# Designing a minibinder against a bacterial carbonic anhydrase

Our target is a bacterial carbonic anhydrase: MAKGKFGTSINCMDGRVQLPMIDWMKENFGVDYVDMVTEPGPDKIVSSCSPGRLRGIQEKVKISVDKHGSKHVVIAGHDDCAGHPVSREKHIEDIKAAMQVIKGWGLPVSIYGVWINSAWQVELIDTIEAA

We start from this minibinder: LGYVVLKHRFEKALAAGGAYATAENRRLVREIRRLLRQAQGLRQQVAAIEADPRRRHSRRGQARIASLKAQIARLMARAEPRLRRLQRNMQ

This is the structural model for those sequences.
Amino acid sequence: MAKGKFGTSINCMDGRVQLPMIDWMKENFGVDYVDMVTEPGPDKIVSSCSPGRLRGIQEKVKISVDKHGSKHVVIAGHDDCAGHPVSREKHIEDIKAAMQVIKGWGLPVSIYGVWINSAWQVELIDTIEAA
Amino acid sequence: LGYVVLKHRFEKALAAGGAYATAENRRLVREIRRLLRQAQGLRQQVAAIEADPRRRHSRRGQARIASLKAQIARLMARAEPRLRRLQRNMQ
């Protein structure tokens, strides 16, 4: 049984975004599996720095990196998000802010901010390359 | 690394200026952006056919999907040498 390559996604629990995110990460990073770290509206949660919920996300991401060898971490916002019912522009601001928070964790990973649009397609917003 | 991620990295390198920000590299990134945008438009057409059960299950619908996927493959093949040139130019 192959061990495979892993990536990490921080995206909403919304079922409409799971397969689009997995497919995009397989295509762009050549990974075999994606560790799905979900919360409702995680771009809001990470960017607003709520300590309890943020720590939970951080712990799961650290497991993905440390135990599975993930080298690519994605933070996503999406259209029609019940956990963060704001404009696309506000989502993009929060995605970028969340990327800076994740960068501060000091993990040896590249970080990608994405927007999942009304057609459930993934749009790349920004990248932070591993140091 | 996929073409979308590589394109974005080269765009950031160009925006930073310096020796990499040449007219040739700007032209290559513009051409890649155009090709990827065209490919994305074709992917949307595939998705529209797949969302319609009658078209998805018909011979004509399947033939159209195959034709669109072939066009996407040709666009990606055109982008590839431009990406390789940009990578070499980063050396």

Every structure and binding effect we discuss is a computed prediction, and none has been measured.

## Helix 1 and the target's acidic residues

We begin with two changes to the binder, His8Glu and Arg43Glu. His8, in helix 1, rests against the target's Leu124, Asp126 and Thr127 and hydrogen-bonds to that aspartate. Arg43, in helix 2, forms a salt bridge with the target's Glu27. The pair is disfavored by the calculation, so the starting design remains the current lead. No reliable bound arrangement emerges. Each change puts a negative charge near a target carboxylate, so repulsion is plausible, though we cannot apportion the blame.

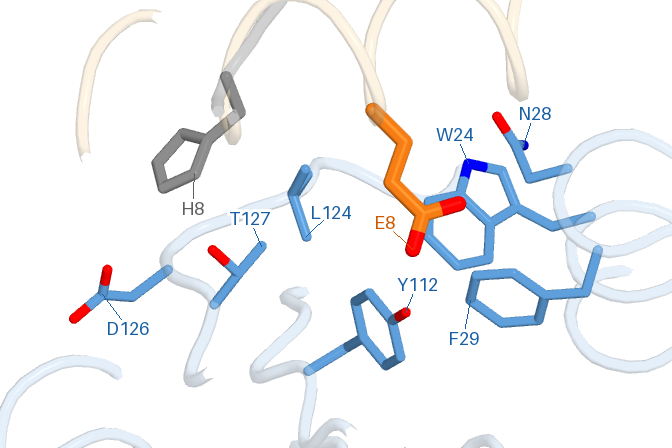
His8Glu is laid onto the earlier design's pose near the target's Leu124, Asp126 and Thr127, with the old side chain gray, the new one orange and target residues blue. Each close-up shows one of several predicted models, with close polar atoms joined by dashes; the text counts only contacts that most of the models share.

Next door, Arg9His replaces an arginine that lies against the target's Glu129 and forms a salt bridge with it. The calculation is indifferent, and we keep arginine. Histidine hydrogen-bonds to the same glutamate, which suggests that the salt bridge is replaceable.

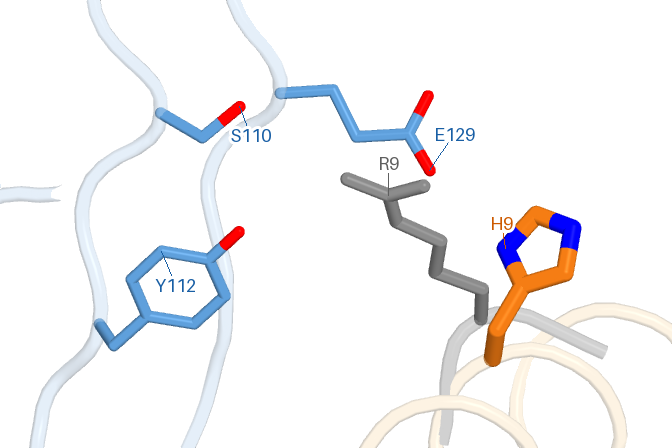
Arg9His is shown with the target's Ser110, Tyr112 and Glu129.

## The binder's N-terminus and the aromatic patch

Now take Leu1Val, in the binder's opening loop, where leucine leans on the target's Phe29. This variant comes out about level and is set aside. Valine reaches the same ring, so either hydrophobic side chain seems to serve.

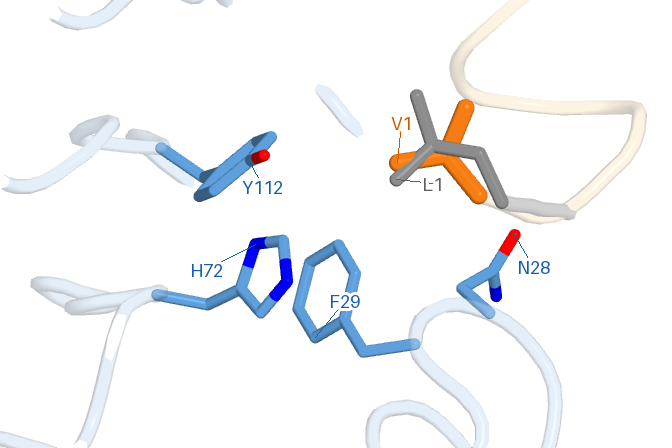
Leu1Val appears beside the target's Asn28, Phe29 and Tyr112.

Val5Met alters a residue nestled among the target's Trp24, Asn28 and Tyr112. It is disfavored by the calculation, and valine stays. The binder can no longer be placed with confidence, perhaps because a long methionine overfills a space suited to a compact side chain.

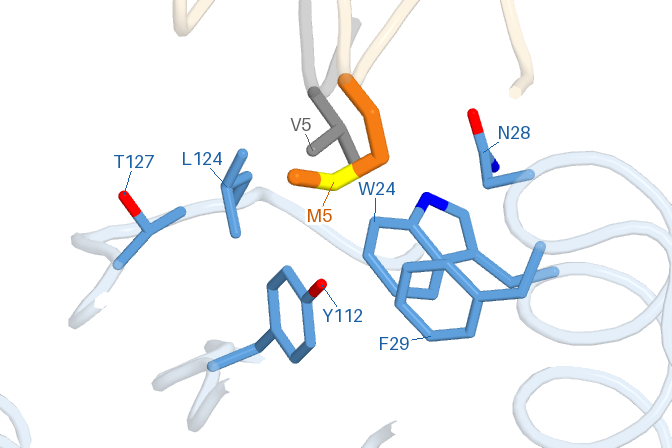
Val5Met is shown among the target's Trp24, Asn28, Phe29 and Tyr112.

What about Val5Ile together with Gly2Tyr? Val5 occupies that same patch, while Gly2 makes a backbone-to-backbone hydrogen bond with the target's Asn28. The calculation disfavors the combination, and we drop it. There is no dependable complex to inspect. Both changes add bulk near the target's helix, and either could crowd it.

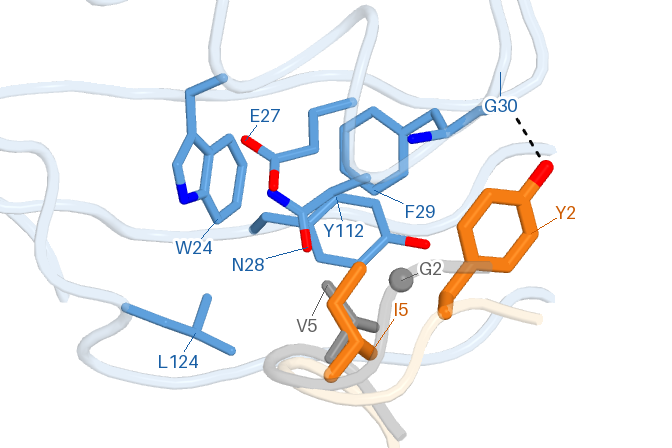
Val5Ile and Gly2Tyr appear with the target's Trp24, Glu27, Asn28 and Phe29.

We then pair Val5Tyr with Gln44Ser, changing the valine in the aromatic patch and a helix 2 glutamine that touches and hydrogen-bonds to the target's Gln121. This variant is also disfavored, leaving the current lead in place. Its position on the target is uncertain. An oversized tyrosine would fit our reading of position 5, but the serine may contribute.

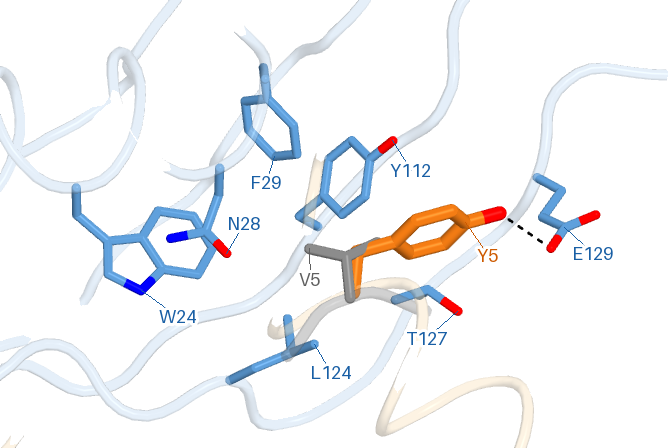
Val5Tyr is shown near the target's Trp24, Asn28, Phe29 and Tyr112.

## Helices 2 and 4 and the opening loop

Ala73Arg takes us to the binder's helix 4, where alanine has no steady contact with the target. The change is favored by the calculation and gives us a new current lead. Arginine finds no lasting partner on the target either, so the contacts do not explain the gain.

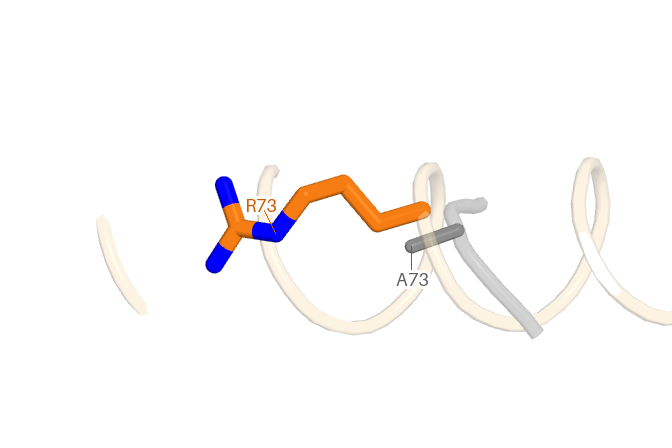
Ala73Arg is shown with no target residue close enough to draw.

Gln44Leu replaces the glutamine that touches and hydrogen-bonds to the target's Gln121. The calculation has no real preference, so glutamine stays. Leucine keeps the contact without the hydrogen bond, suggesting that this bond adds little.

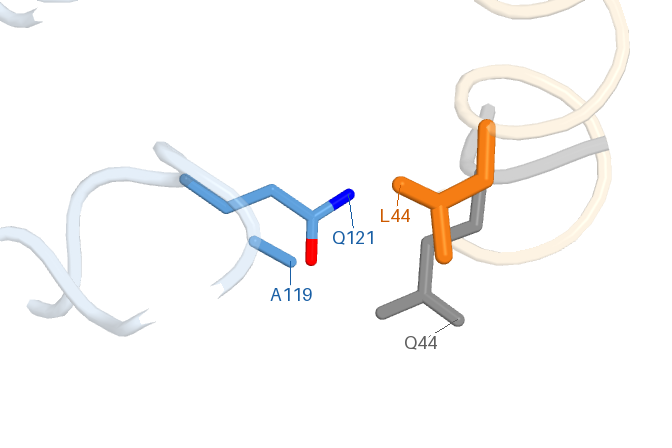
Gln44Leu appears beside the target's Ala119 and Gln121.

Next come Leu1Met and Ala39Gly. Leu1 rests on the target's Phe29, while Ala39, in helix 2, has no regular target partner. Together they are favored by the calculation, and both join Arg73 in the current lead. Met1 only grazes the target's Asn28, and the binder's Val5 now meets the target's Phe29. The patch may settle better around the valine, but we cannot credit either change alone.

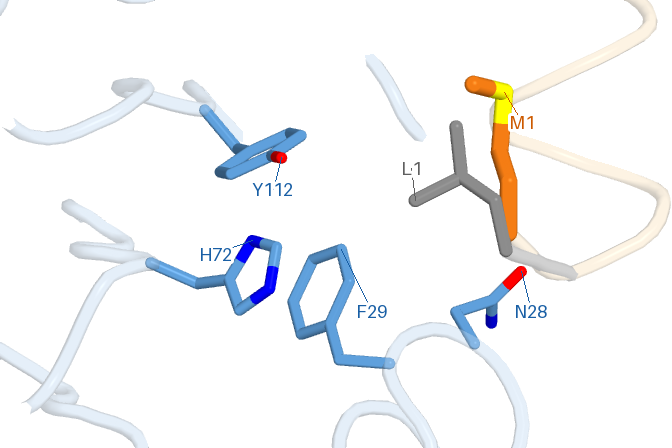
Leu1Met is shown with the target's Asn28, Phe29 and Tyr112.

In helix 4, Lys69Asn removes a lysine that just brushes the target's Glu27. The calculation strongly disfavors it, so we keep lysine. Asparagine makes an equally faint contact, but the interface shifts. The binder's Val5 loses the target's Trp24 and Asn28, its Arg9 trades a hydrogen bond to the target's Tyr112 for one to Thr127, and its Arg73 meets the target's Gly30. The binder's Glu50 also ends up near the target's Glu27, so the lysine may have been offsetting repulsion between these acids.

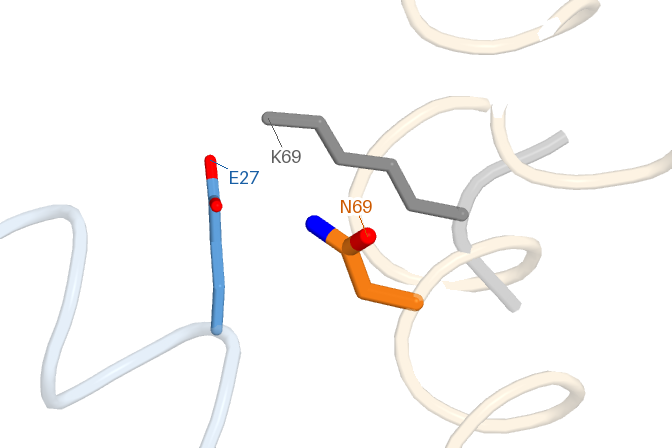
Lys69Asn appears near the target's Glu27.

## Around the target's Glu129 and Asn28

Consider Arg9Ile. In the current lead, Arg9 hydrogen-bonds to the target's Tyr112 and lies along its Glu129, forming a salt bridge. This change is strongly favored by the calculation, and we carry it forward. Isoleucine simply rests against the glutamate, with both polar links gone. Why might that help? Exposed salt bridges often barely repay the cost of shedding water and immobilizing a long side chain, and a compact hydrophobic residue may cover this spot more cheaply than arginine or histidine.

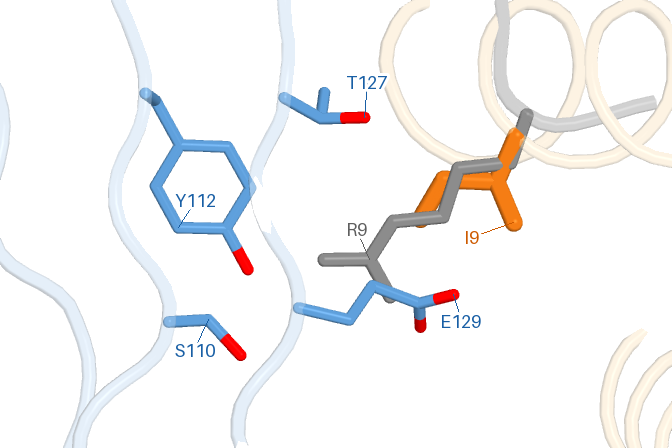
Arg9Ile is shown with the target's Tyr112, Thr127 and Glu129.

Ile72Ala and Gln87Arg both fall in helix 4. Ile72 has no consistent target contact, whereas Gln87 hydrogen-bonds to the target's Glu129. The pair is strongly disfavored, and neither change is kept. Arg87 finds no steady partner, and the binder's Arg84 loses its salt bridge to that glutamate, although its Arg43 gains one with the target's Glu27. The cost may come from the lost polar contacts, from poorer packing within the binder around Ala72, or both.

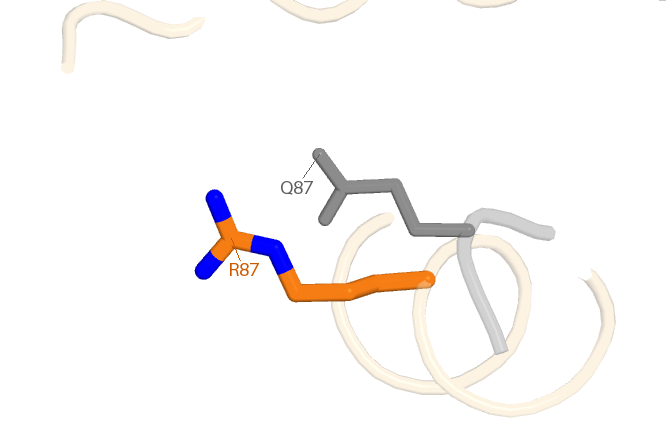
Gln87Arg is shown with the old binder laid onto the new pose and no target residue close enough to draw.

Back in helix 1, Tyr3Thr replaces a tyrosine that scarcely reaches the target's Asn28. The calculation disfavors this variant, and tyrosine remains. Threonine touches just as lightly, so the contacts offer no explanation.

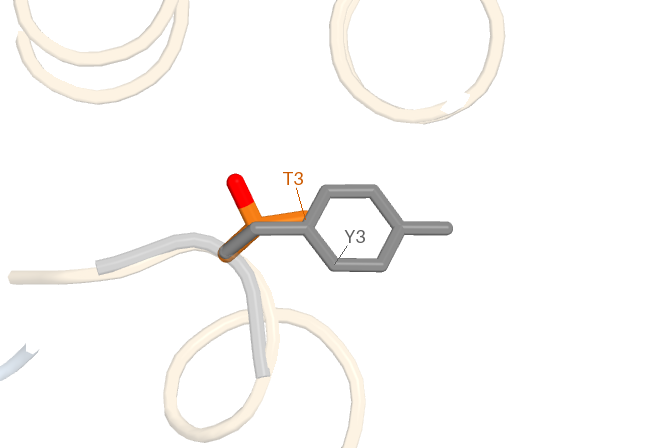
Tyr3Thr appears with no target residue near enough to draw.

Now we combine Val5Arg and Ile9Leu. Val5 sits against the target's Trp24, Asn28 and Phe29, and Ile9 against its Glu129. This variant is disfavored by a wide margin, and we discard it. No trustworthy binding geometry is predicted. A long, charged arginine in the aromatic patch is the natural suspect, though the leucine's effect is not isolated.

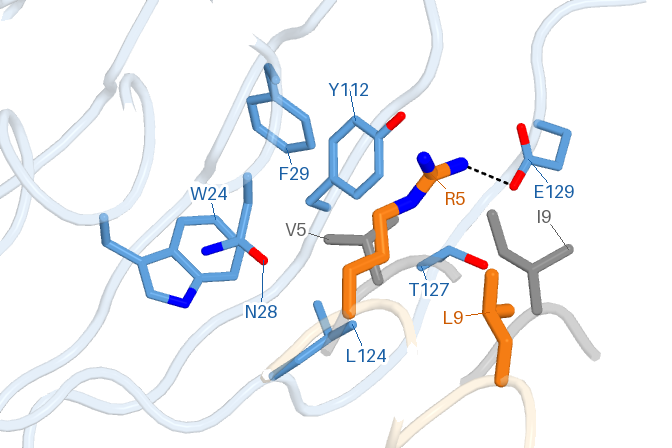
Val5Arg and Ile9Leu are shown with the target's Trp24, Asn28, Phe29 and Glu129.

Gln87Asn shortens by one carbon the binder side chain that hydrogen-bonds to the target's Glu129. It is disfavored by the calculation, so the current lead stands. Asparagine hardly reaches the glutamate, and the salt bridge from the binder's Arg84 disappears again. Both variants at position 87 suggest that glutamine holds this glutamate where the arginine can meet it.

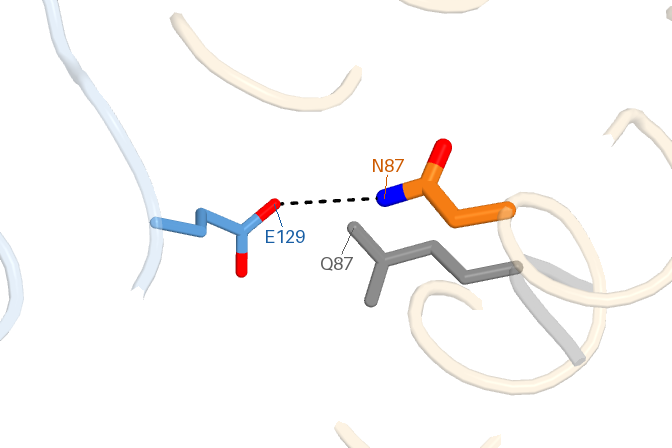
Gln87Asn appears beside the target's Glu129.

Met1Leu and Ile9Phe come together. Met1 skims the target's Asn28, and Ile9 lies on its Glu129. The calculation disfavors the pair, and we retain neither. Yet Leu1 regains the target's Phe29, Phe9 spreads across the target's Tyr112, Thr127 and Glu129, and the binder's His8 gains a hydrogen bond to that threonine. These contacts do not explain the loss, and they warn us that touching more need not improve predicted binding.

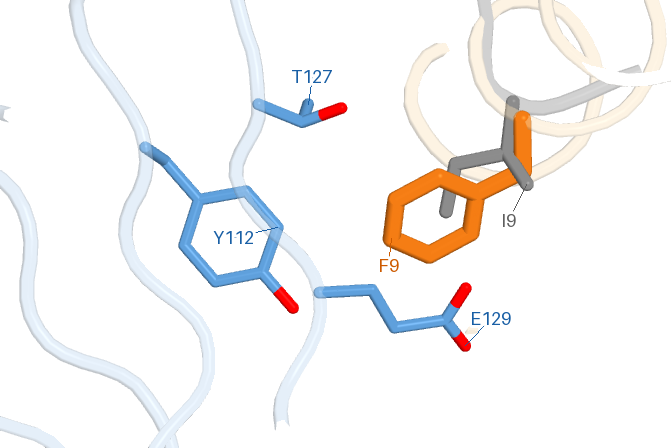
Ile9Phe is shown against the target's Tyr112, Thr127 and Glu129.

## The target's strand and the end of its helix

His8Lys changes the binder residue lying across the target's Leu124, Asp126 and Thr127. The calculation finds little to choose between them, and histidine stays. Lysine retains the leucine and threonine contacts, probably because its hydrocarbon stem can cover the strand much as the ring does.

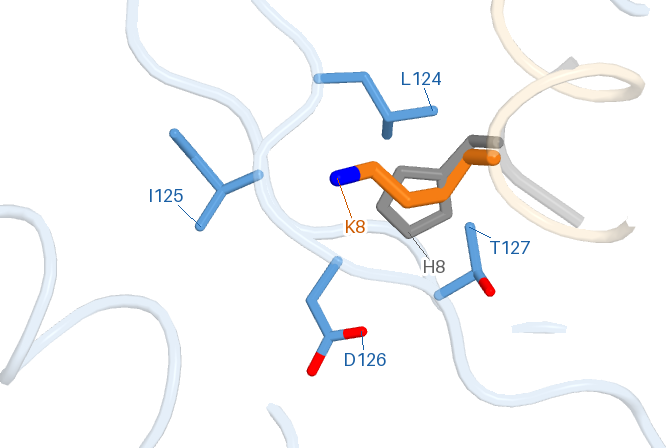
His8Lys appears along the target's Leu124, Ile125, Asp126 and Thr127.

Gly2His adds a side chain where the binder's backbone hydrogen-bonds to that of the target's Asn28. It is strongly disfavored by the calculation, and we keep glycine. Histidine contacts the target's Glu27 and Asn28 and hydrogen-bonds to the glutamate's backbone, while the binder's Lys69 gains a salt bridge to that same glutamate. However, the binder's Val5 leaves the target's Trp24 and Asn28, suggesting that the added bulk pries it away.

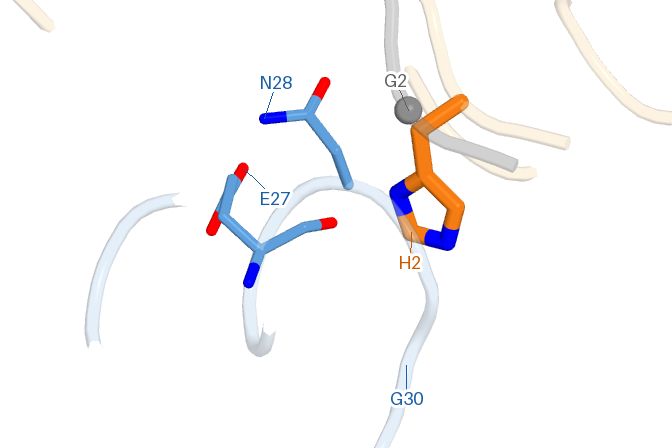
Gly2His is shown with the target's Glu27, Asn28 and Gly30.

Gly2Asp replaces that same glycine, with its backbone link to the target's Asn28. Here too the calculation strongly disfavors the change, and it is dropped. Aspartate preserves the hydrogen bond and touches the asparagine, but brings its charge close to the target's Glu27. Repulsion probably adds to a general lack of room at this position.

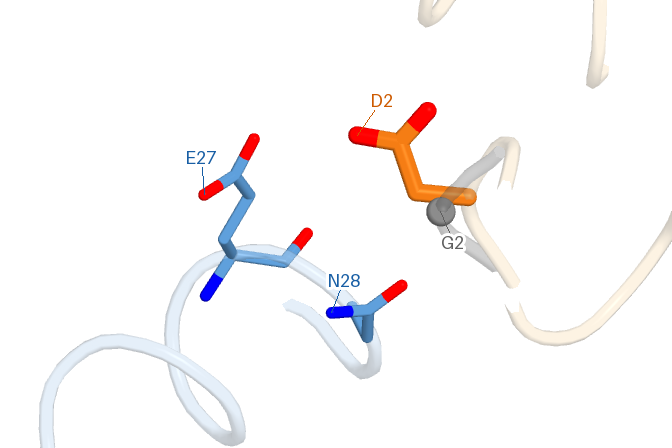
Gly2Asp appears beside the target's Glu27 and Asn28.

## The whole interface

The best design overall carries Leu1Met, Arg9Ile, Ala39Gly and Ala73Arg. It is strongly favored over the start, and its interface is predicted with confidence.

Here is its sequence: MGYVVLKHIFEKALAAGGAYATAENRRLVREIRRLLRQGQGLRQQVAAIEADPRRRHSRRGQARIASLKAQIRRLMARAEPRLRRLQRNMQ

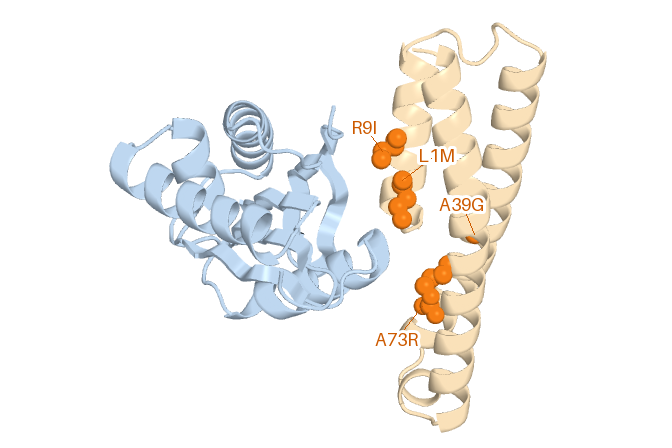
The final complex shows the target in pale blue and the binder in pale orange, with side chains that differ from the start as orange spheres.

So what does this target want? The predictions favor glycine at binder position 2, bonded backbone to backbone with the target's Asn28, and a compact valine at position 5 against the target's Trp24, Asn28 and Phe29. Along the strand, they accept histidine or lysine at position 8. Flanking it, the binder's Val4 meets the target's Leu124 and its Lys12 pairs with the target's Asp126, though neither has been varied.

At the target's Glu129, the predictions favor hydrophobic packing from the binder's Ile9, with polar contacts supplied by its Arg84 and a full-length Gln87. They also prefer the binder's Tyr3, Lys69 and Arg73 to the alternatives we have seen, so a residue with little target contact is not necessarily free to change.

They argue against larger side chains at positions 2 and 5, against acids facing the target's carboxylates, and against gaining contacts at the edge while loosening the binder's Val5 from the aromatic patch.